# A nanobody against an Ostreococcus CRAL-TRIO protein

The target is a CRAL-TRIO domain-containing protein from Ostreococcus, possibly a single domain of it.

Target sequence: MRASRDDASDDASDDAELLASAPDWLLAWFLRDRKLDADKARAKTLKYLEWRRSGYGESELKLSSEVAEEAASGKAVLLGERDAQNRPVVYVTLTKHDVETRELSRTCRLCVKLVDEALEQLRGEGAGAPETLMCVFDLRGFTMKNADIDFVKFFIKCIFDYFPKRISQVLLIEPPWVFTPVWQIVKPLMGKYAALVKQVKAKDAKAYFDPESTLFDA

Starting nanobody, numbered sequentially along the chain: QVQLQESGGGLVQAGGSLRLSCAASGHTRKLFLGGWFRQAPGKEREFVGAIINGLGFPSYADSVKDRFTISRDNAKNTVYLEMNNLKPEDTAVYYCAATREDGLALKVGFPNDYWGQGTQVTVSS

Co-folded model of the target and the binder:
């Protein structure tokens, strides 16, 4: 039995201390996201910081051998190339993701790690760099073994709560017929962000990249 | 090689019922059979419904919900579409769909998706 030392004054002090530890770029982003409404930006920033401390900190992402093993599968990578708008690209190969054998927490942490890396690249580039990234989900060969609804719910929460307006395009490459009923479940959960999603053939996806890109060749 | 054969289509009056069947034959190992789609003249192919392993329940398009029921007989490699309270708007060619779930097709470049040739359903007003 944990002895409770819950004190409303201590909770308000903890919130203030947590906010004070936040980097300026994070505070600025949530202020822009909430159109300079300081109270709403404060609330969203606190929710984000509490979430990061709950299992998405540096030790869970960068120092975890389990997340490194998840990354080594190649199921999700930050590409070395940018898209045609110079956005970083997180590329997901669904056939490498098996719902029956995965541990959800490792998949979720890999997702956050890759988004962090993409956004860190952008912060290092300064003014004139894009502020968003693109996600590509390669659905060629997708079967129900790859249909991870629990991860999709997590991804949606990231788009709404934790990385608002950081993902500006989602490409679904050649979804097979089994994806249609999955999308029917997912689309209402995405709400207004469903418009970010484009279902494309591999040959048409080339238009989102440099003409010299070989990403969708062969 | 996999072949899908739809049957049970035809002409029915509005308010009537019809049962479609789709049987899979050939190399059916690791074949998941469970999707129904339709295409009306001049329109794009649209989703009707599916049974999906791993989701625990059938999924239906809003336009057919509560009127259509999908069932599957795994022993016979057959999926069924029971259509009740049919409307003229249900007039279309109905296609069944299957997917191969073993990794061999991906390694040798064969398609994972299989479609039947379709069966015509016509609902007279």
């Amino acid at each position: 039995m944990r002895a409770s030392r819950d004190d409303a004054s201590d909770d308000a002090s903890d919130d203030a201390e947590l906010l004070a530890s936040a980097p300026d770029w994070l505070l600025a982003w949530f202020l822009r996201d909430r159109k300079l409404d300081a109270d709403k930006a404060r609330a969203k920033t606190l929710k984000y910081l509490e979430w990061r401390r709950s299992g998405y900190g540096e030790s869970e992402l960068k120092l975890s051998s389990e997340v490194a093993e998840e990354a080594a599968s190649g199921k999700a990578v930050l590409l070395g190339e940018r898209d045609a708008q110079n956005r970083p690209v997180v590329y997901v190969t669904l056939t490498k993701h098996d719902v029956e054998t995965r541990e959800l927490s490792r998949t979720c942490r890999l997702c956050v790690k890759l988004v962090d890396e993409a956004l860190e690249q952008l912060r290092g580039e300064g003014a004139g760099a894009p502020e968003t990234l693109m996600c590509v989900f390669d659905l060629r060969g997708f079967t129900m073994k790859n249909a991870d609804i629990d991860f999709v719910k997590f991804f949606i929460k990231c788009i709404f709560d934790y990385f608002p307006k950081r993902i500006s395009q989602v490409l679904l490459i050649e979804p097979p017929w089994v994806f249609t009923p999955v999308w029917q479940i997912v689309k209402p959960l995405m709400g207004k962000y469903a418009a970010l999603v484009k279902q494309v053939k591999a040959k048409d996806a080339k238009a989102y990249f440099d003409p010299e890109s070989t990403l969708f060749d062969a | 090689q996999v072949q899908l054969q739809e049957s049970g289509g035809g002409l029915v009056q509005a308010g009537g019922s019809l049962r479609l069947s789709c049987a899979a034959s050939g190399h059916t190992r690791k074949l998941f059979l469970g999707g129904w789609f339709r295409q009306a003249p001049g329109k794009e192919r649209e989703f009707v419904g599916a049974i999906i392993n791993g989701l625990g329940f059938p999924s239906y398009a809003d336009s057919v919900k509560d009127r259509f029921t999908i069932s599957r007989d795994n022993a016979k490699n057959t999926v069924y579409l029971e259509m009740n309270n049919l409307k003229p708007e249900d007039t279309a060619v109905y296609y069944c769909a299957a997917t191969r779930e073993d990794g061999l097709a991906l390694k040798v470049g064969f398609p994972n998706d299989y479609w039947g040739q379709g069966t015509q359903v016509t609902v007279s007003s």

All structures and binding outcomes here are computed estimates, and none has been measured.

## Step 1: Thr99→Asn and Gly109→Ser

Predicted affinity decreases sharply. In the binder's CDR3, Thr99 rests against target Val178, while Gly109 has no lasting contact. Asparagine lacks threonine's methyl group and may suit a valine neighbour less well, but the variant cannot be placed reliably, and either mutation could be responsible. The starting sequence remains the working design.

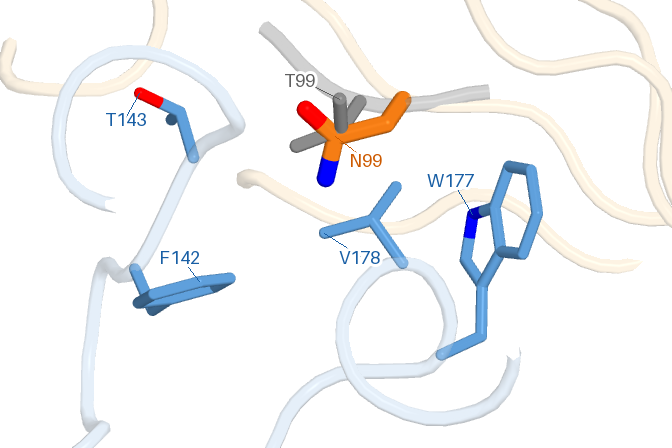
Thr99→Asn near target Thr143, Trp177 and Val178, with the old side chain gray, the new one orange and target residues blue. Dashes in these pictures mark polar contacts in a single prediction; only those that persist from model to model count as bonds in the text.

## Step 2: Glu101→Leu

The result is a large predicted loss. Binder Glu101, in CDR3, only grazes target Thr143 and Lys145, yet its replacement leaves the binding mode uncertain. An acidic side chain may complement the lysine or favor this polar edge in a way leucine cannot. Glutamate stays.

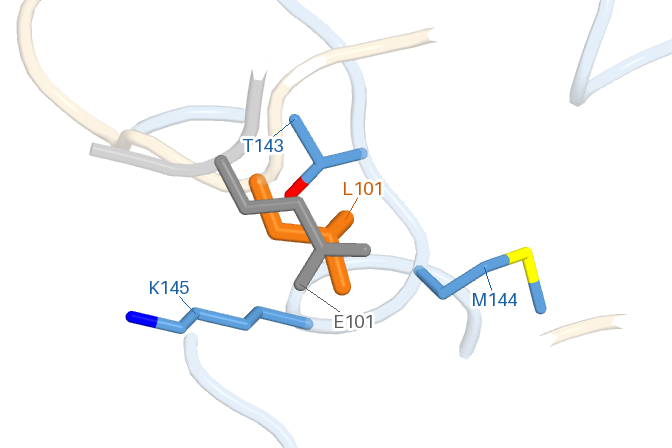
Glu101→Leu, overlaid on the earlier pose, beside target Thr143, Met144 and Lys145.

## Step 3: Ile52→Leu and Glu101→Leu

By the model, this variant is far less likely to bind and is set aside. The binder's CDR2 residue Ile52 lies against target Met144 and Pro181, and no dependable complex emerges after the changes. Glu101→Leu is already damaging alone, so the pair says little about leucine at 52.

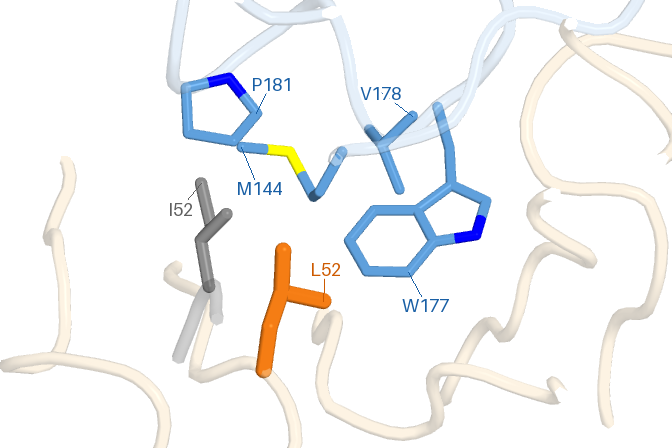
Ile52→Leu, overlaid on the earlier pose, among target Met144, Trp177, Val178 and Pro181.

## Step 4: Ala50→Asn and Leu55→Asn

The modelled interaction gets much weaker, and both mutations are dropped. In CDR2, binder Ala50 meets target Pro181, and binder Leu55 meets target Ile149 and Ile185. The variant has no trustworthy placement. Amides plausibly fit these nonpolar partners poorly, since burying them sacrifices hydrogen bonds to water, though their separate costs are unknown.

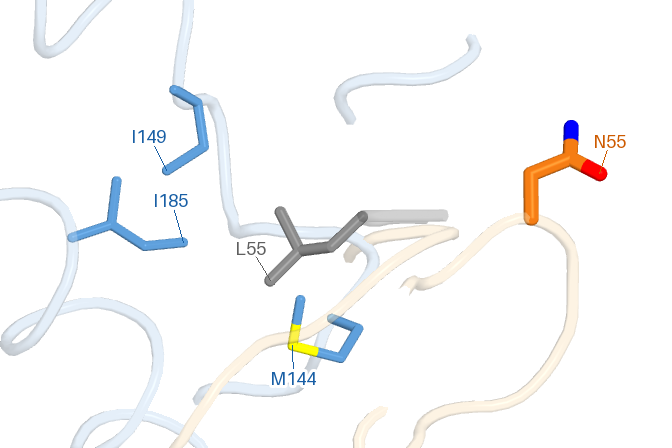
Leu55→Asn, overlaid on the earlier pose, near target Met144, Ile149 and Ile185.

## Step 5: Gly35→Thr and Glu101→Pro

The predicted effect is strongly negative, so neither is kept. Binder Gly35, in CDR1, skims target Trp177, and the variant's orientation is unresolved. Threonine adds bulk near the tryptophan, while proline removes the charge at binder position 101 and constrains the backbone. Either could disrupt the fit.

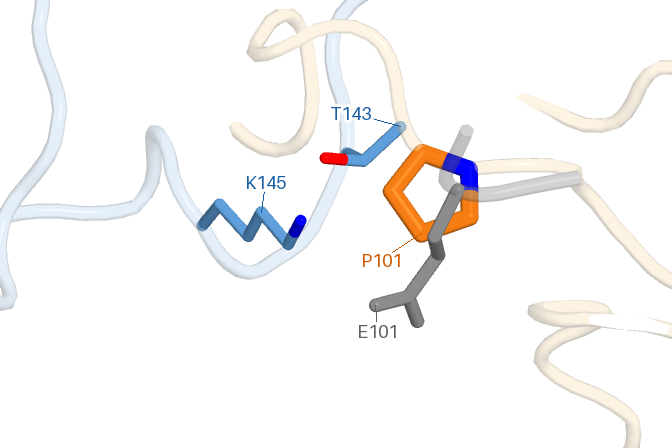
Glu101→Pro, overlaid on the earlier pose, beside target Thr143 and Lys145.

## Step 6: Ala97→Tyr and Leu106→Tyr

This pair brings a steep predicted loss and is discarded. In the binder's CDR3, Ala97 sits against target Trp177 and Leu106 against target Gly141. Both tyrosines need more room, especially where only a methyl group stood. Crowding is a reasonable inference, but no reliable structure confirms it.

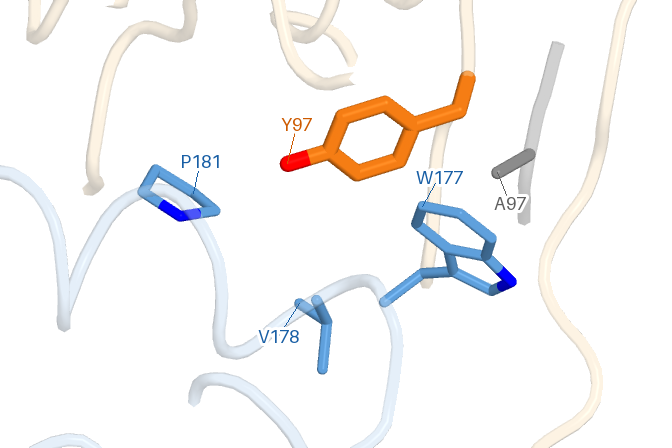
Ala97→Tyr near target Trp177, Val178 and Pro181.

## Step 7: Gly109→Ser

Predicted affinity decreases greatly, and glycine stays. Binder Gly109 has no persistent target partner, so contacts do not explain why the model loses confidence in the complex. Glycine may permit a CDR3 backbone shape that serine resists. This mutation alone could account for step 1, leaving the effect of Thr99→Asn open.

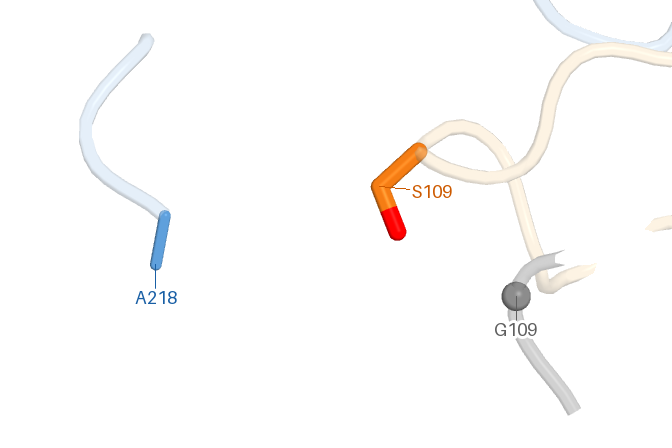
Gly109→Ser, overlaid on the earlier pose, with target Ala218.

## Step 8: Ile52→Arg

The nanobody becomes much less likely to bind, by the model, and the mutation is rejected. Binder Ile52 contacts target Met144 and Pro181, whereas the arginine variant finds no convincing arrangement. A long, charged side chain is probably ill suited to this nonpolar patch.

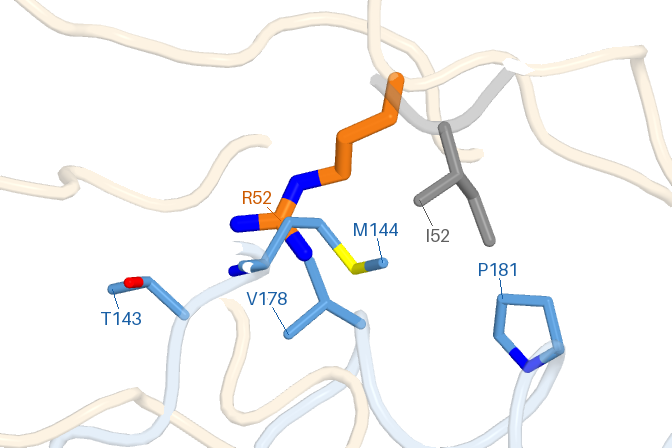
Ile52→Arg, overlaid on the earlier pose, near target Thr143, Met144, Val178 and Pro181.

## Step 9: Gly34→Asn and Ser59→Asn

A large predicted loss rules out this pair. Binder Gly34, in CDR1, brushes target Trp177, and binder Ser59, in CDR2, brushes target Pro181 and Gln184. The variant's position is uncertain. These small residues may leave clearance that asparagine takes away at one or both sites.

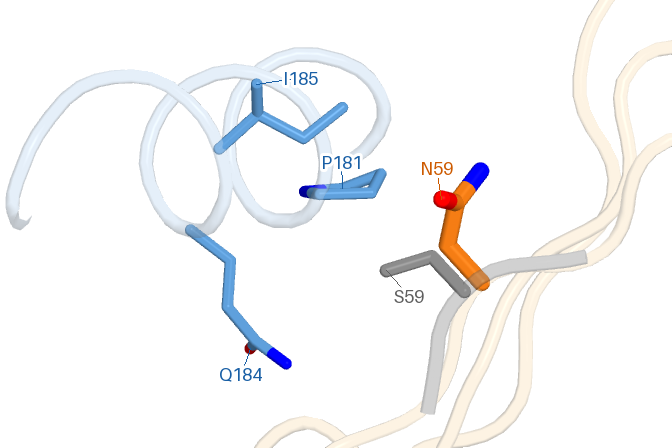
Ser59→Asn, overlaid on the earlier pose, beside target Pro181, Gln184 and Ile185.

## Step 10: Gly35→Ile and Asn112→Tyr

The modelled interaction weakens severely, leaving the working design unchanged. The binder's CDR3 residue Asn112 hydrogen-bonds to the backbone of target Gly141, a geometry that the longer tyrosine is unlikely to reproduce. Isoleucine also adds bulk beside target Trp177. No credible complex results, and the two effects cannot be separated.

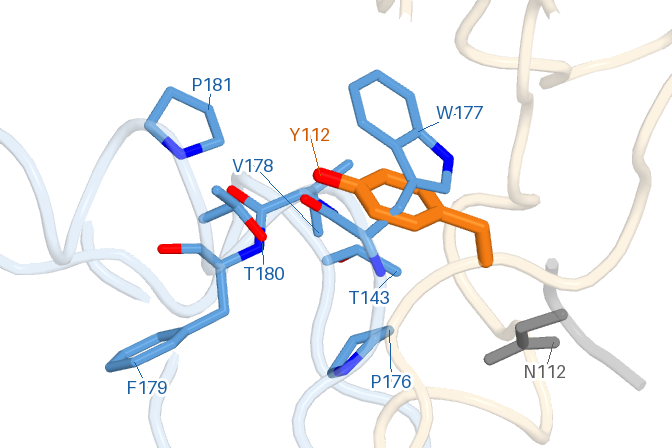
Asn112→Tyr, overlaid on the earlier pose, near target Thr143 and the stretch from Pro176 to Pro181.

## Step 11: Leu33→Val and Phe57→Val

Predicted affinity increases, and this variant becomes the working design. Neither binder position, 33 in CDR1 or 57 in CDR2, holds a steady target contact before or after. Their neighbours change instead: binder Ile52 gains contact with target Trp177 and binder Leu55 with target Pro181, while binder Phe32 loses its packing against the tryptophan. The smaller side chains may let the loops settle differently, although neither mutation can be credited alone.

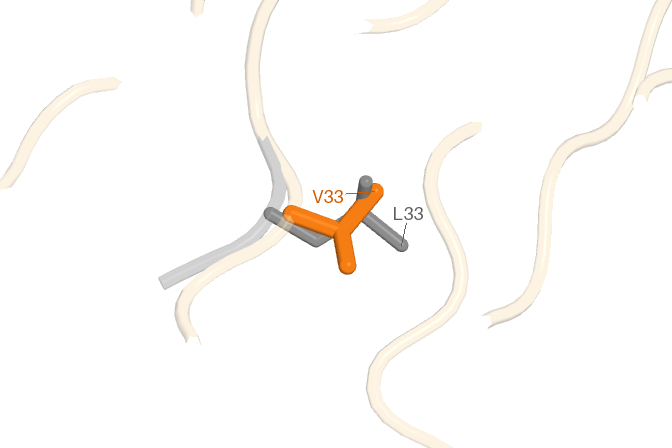
Leu33→Val, with no target residue close enough to be drawn.

## Step 12: Ile52→Phe

The predicted effect is negative, so isoleucine stays. Binder Phe52 keeps target Met144, Trp177 and Pro181 and also reaches Val178. However, binder Leu55 loses target Ile185, and binder Thr99 loses target Trp177. The ring seems to gain local contact at its neighbours' expense, suggesting a size limit in this nonpolar patch.

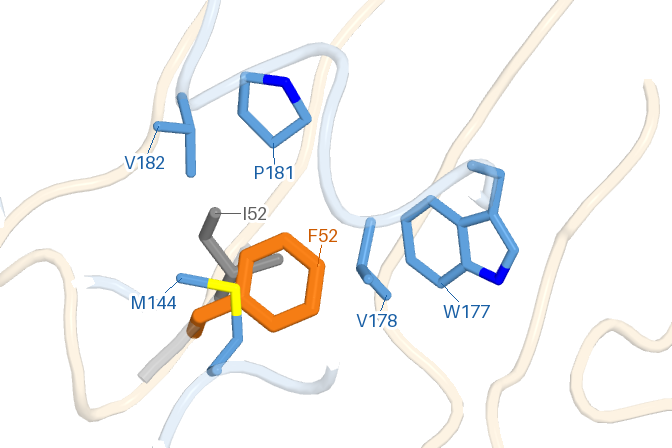
Ile52→Phe among target Met144, Trp177, Val178, Pro181 and Val182.

## Step 13: Phe32→Leu and Arg100→Gly

Predicted affinity decreases markedly, and neither mutation is retained. Binder Phe32, in CDR1, now only skirts target Trp177, and binder Arg100, in CDR3, is marginal to target Thr143. Such light contacts do not explain why the complex becomes uncertain. Removing an aromatic ring or introducing a flexible glycine might unsettle the loops.

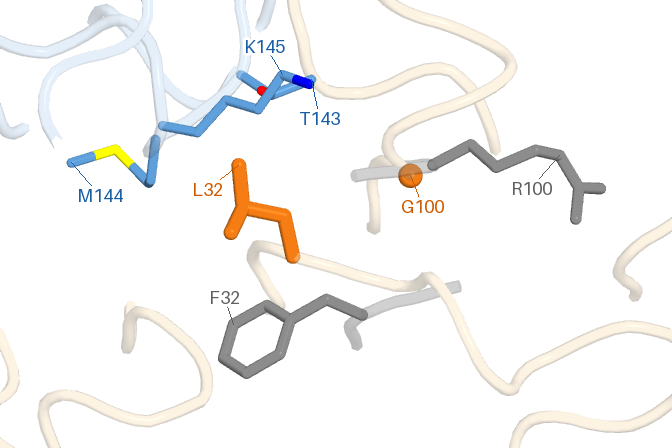
Phe32→Leu and Arg100→Gly, overlaid on the earlier pose, with target Thr143, Met144 and Lys145.

## Step 14: Glu101→Phe

The model gives a large predicted loss, and glutamate is kept. The light contact of binder Glu101 with target Thr143 and Lys145 gives way to an unresolved binding mode. Like leucine and proline, phenylalanine is uncharged and nonpolar, which supports the inference that this edge prefers a polar, perhaps acidic, residue.

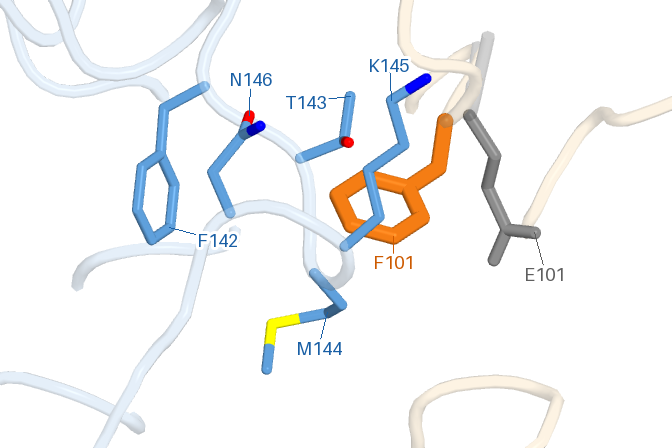
Glu101→Phe, overlaid on the earlier pose, beside target Phe142, Thr143, Met144, Lys145 and Asn146.

## Step 15: Leu106→Phe and Asn112→His

The modelled interaction gets weaker, and the pair is not adopted. Binder Leu106 lies against target Arg140 and Gly141, but Phe106 holds neither. Binder His112 touches target Gly141, as Asn112 does in the working design. The lost contacts point toward position 106, though the mutations are not tested separately.

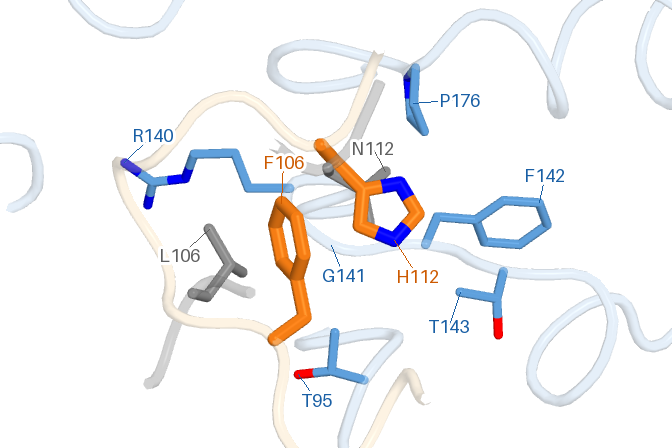
Leu106→Phe and Asn112→His near target Thr95, Arg140, Gly141, Phe142, Thr143 and Pro176.

## Step 16: Ile52→Leu

This mutation yields a predicted gain and joins the working design. Binder Leu52 retains target Met144, Trp177 and Pro181 and adds Val178, while binder Ala50 regains target Pro181. Leucine has isoleucine's volume but branches farther from the backbone, which may let it reach the valine without phenylalanine's bulk. In step 3, Glu101→Leu may have masked this benefit, or the benefit may depend on the valines from step 11.

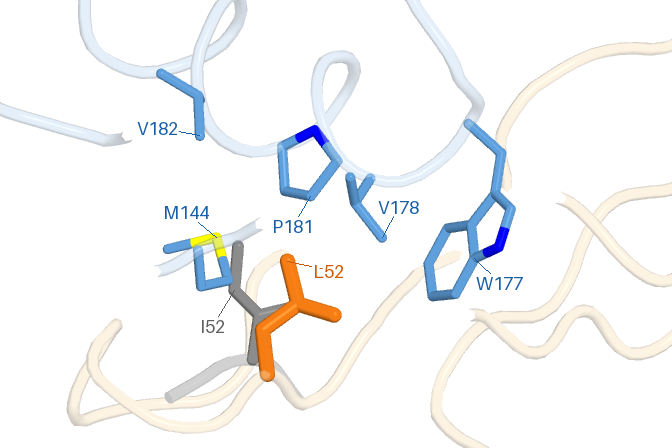
Ile52→Leu among target Met144, Trp177, Val178, Pro181 and Val182.

## Step 17: Gly34→Met and Thr99→Asn

By the model, binding becomes far less likely, and both mutations are declined. Binder Gly34 lies at the fringe of target Trp177, and binder Thr99 nestles against target Trp177 and Val178. The variant cannot be positioned with confidence. Methionine may crowd the site, or asparagine may be too polar for it.

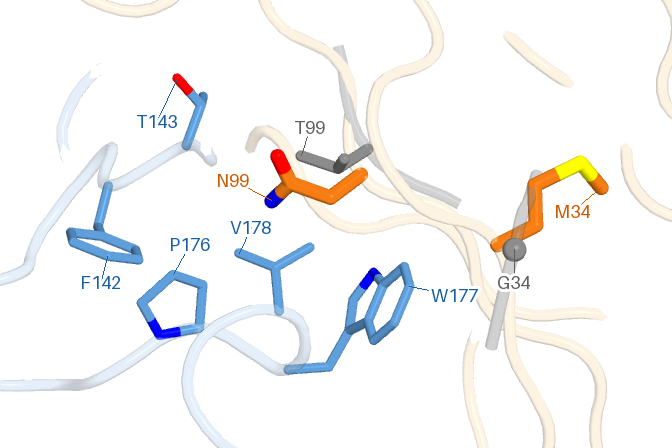
Gly34→Met and Thr99→Asn, overlaid on the earlier pose, near target Phe142, Thr143, Pro176, Trp177 and Val178.

## What the predictions favor

The best design carries Leu33→Val, Phe57→Val and Ile52→Leu. Its predicted affinity is far higher than that of the starting nanobody, with moderate confidence in the modelled interface.

Final sequence: QVQLQESGGGLVQAGGSLRLSCAASGHTRKLFVGGWFRQAPGKEREFVGAILNGLGVPSYADSVKDRFTISRDNAKNTVYLEMNNLKPEDTAVYYCAATREDGLALKVGFPNDYWGQGTQVTVSS

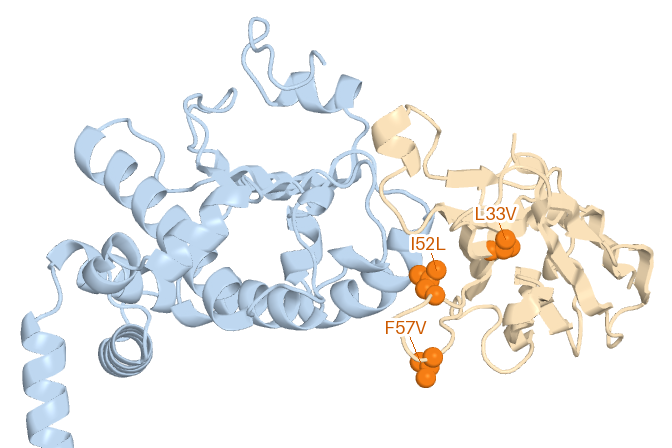
The final complex, with the target pale blue, the binder pale orange and side chains that differ from the start as orange spheres.

The predictions favor close packing around target Trp177 and its helix. The binder surrounds this tryptophan with Leu52, Ala97, Thr99, Asp113 and framework residues Phe37 and Trp115, while Ala98 and Asp113 hydrogen-bond to it. Binder Phe47 covers target Thr180, Pro181 and Gln184.

Over target Met144, Val178, Pro181 and Ile185, the model prefers nonpolar CDR2 side chains of modest size. Leucine does best among those tried at binder position 52, flanked by Ala50 and Leu55 and supported by the valine pair at 33 and 57.

At the more polar edge, the favored binder keeps Glu101, whose final contact with target Lys145 is a backbone hydrogen bond. It also keeps Asn112, bonded to the backbone of target Gly141, and Leu106, against target Thr95 and Gly141.

The predictions argue against arginine or phenylalanine at binder position 52, nonpolar residues at 101 and serine at 109. Paired mutations suggest, less firmly, avoiding added bulk at 34, 35, 59 and 97, aromatic rings at 106 and 112, and asparagine at 50, 55 and 99.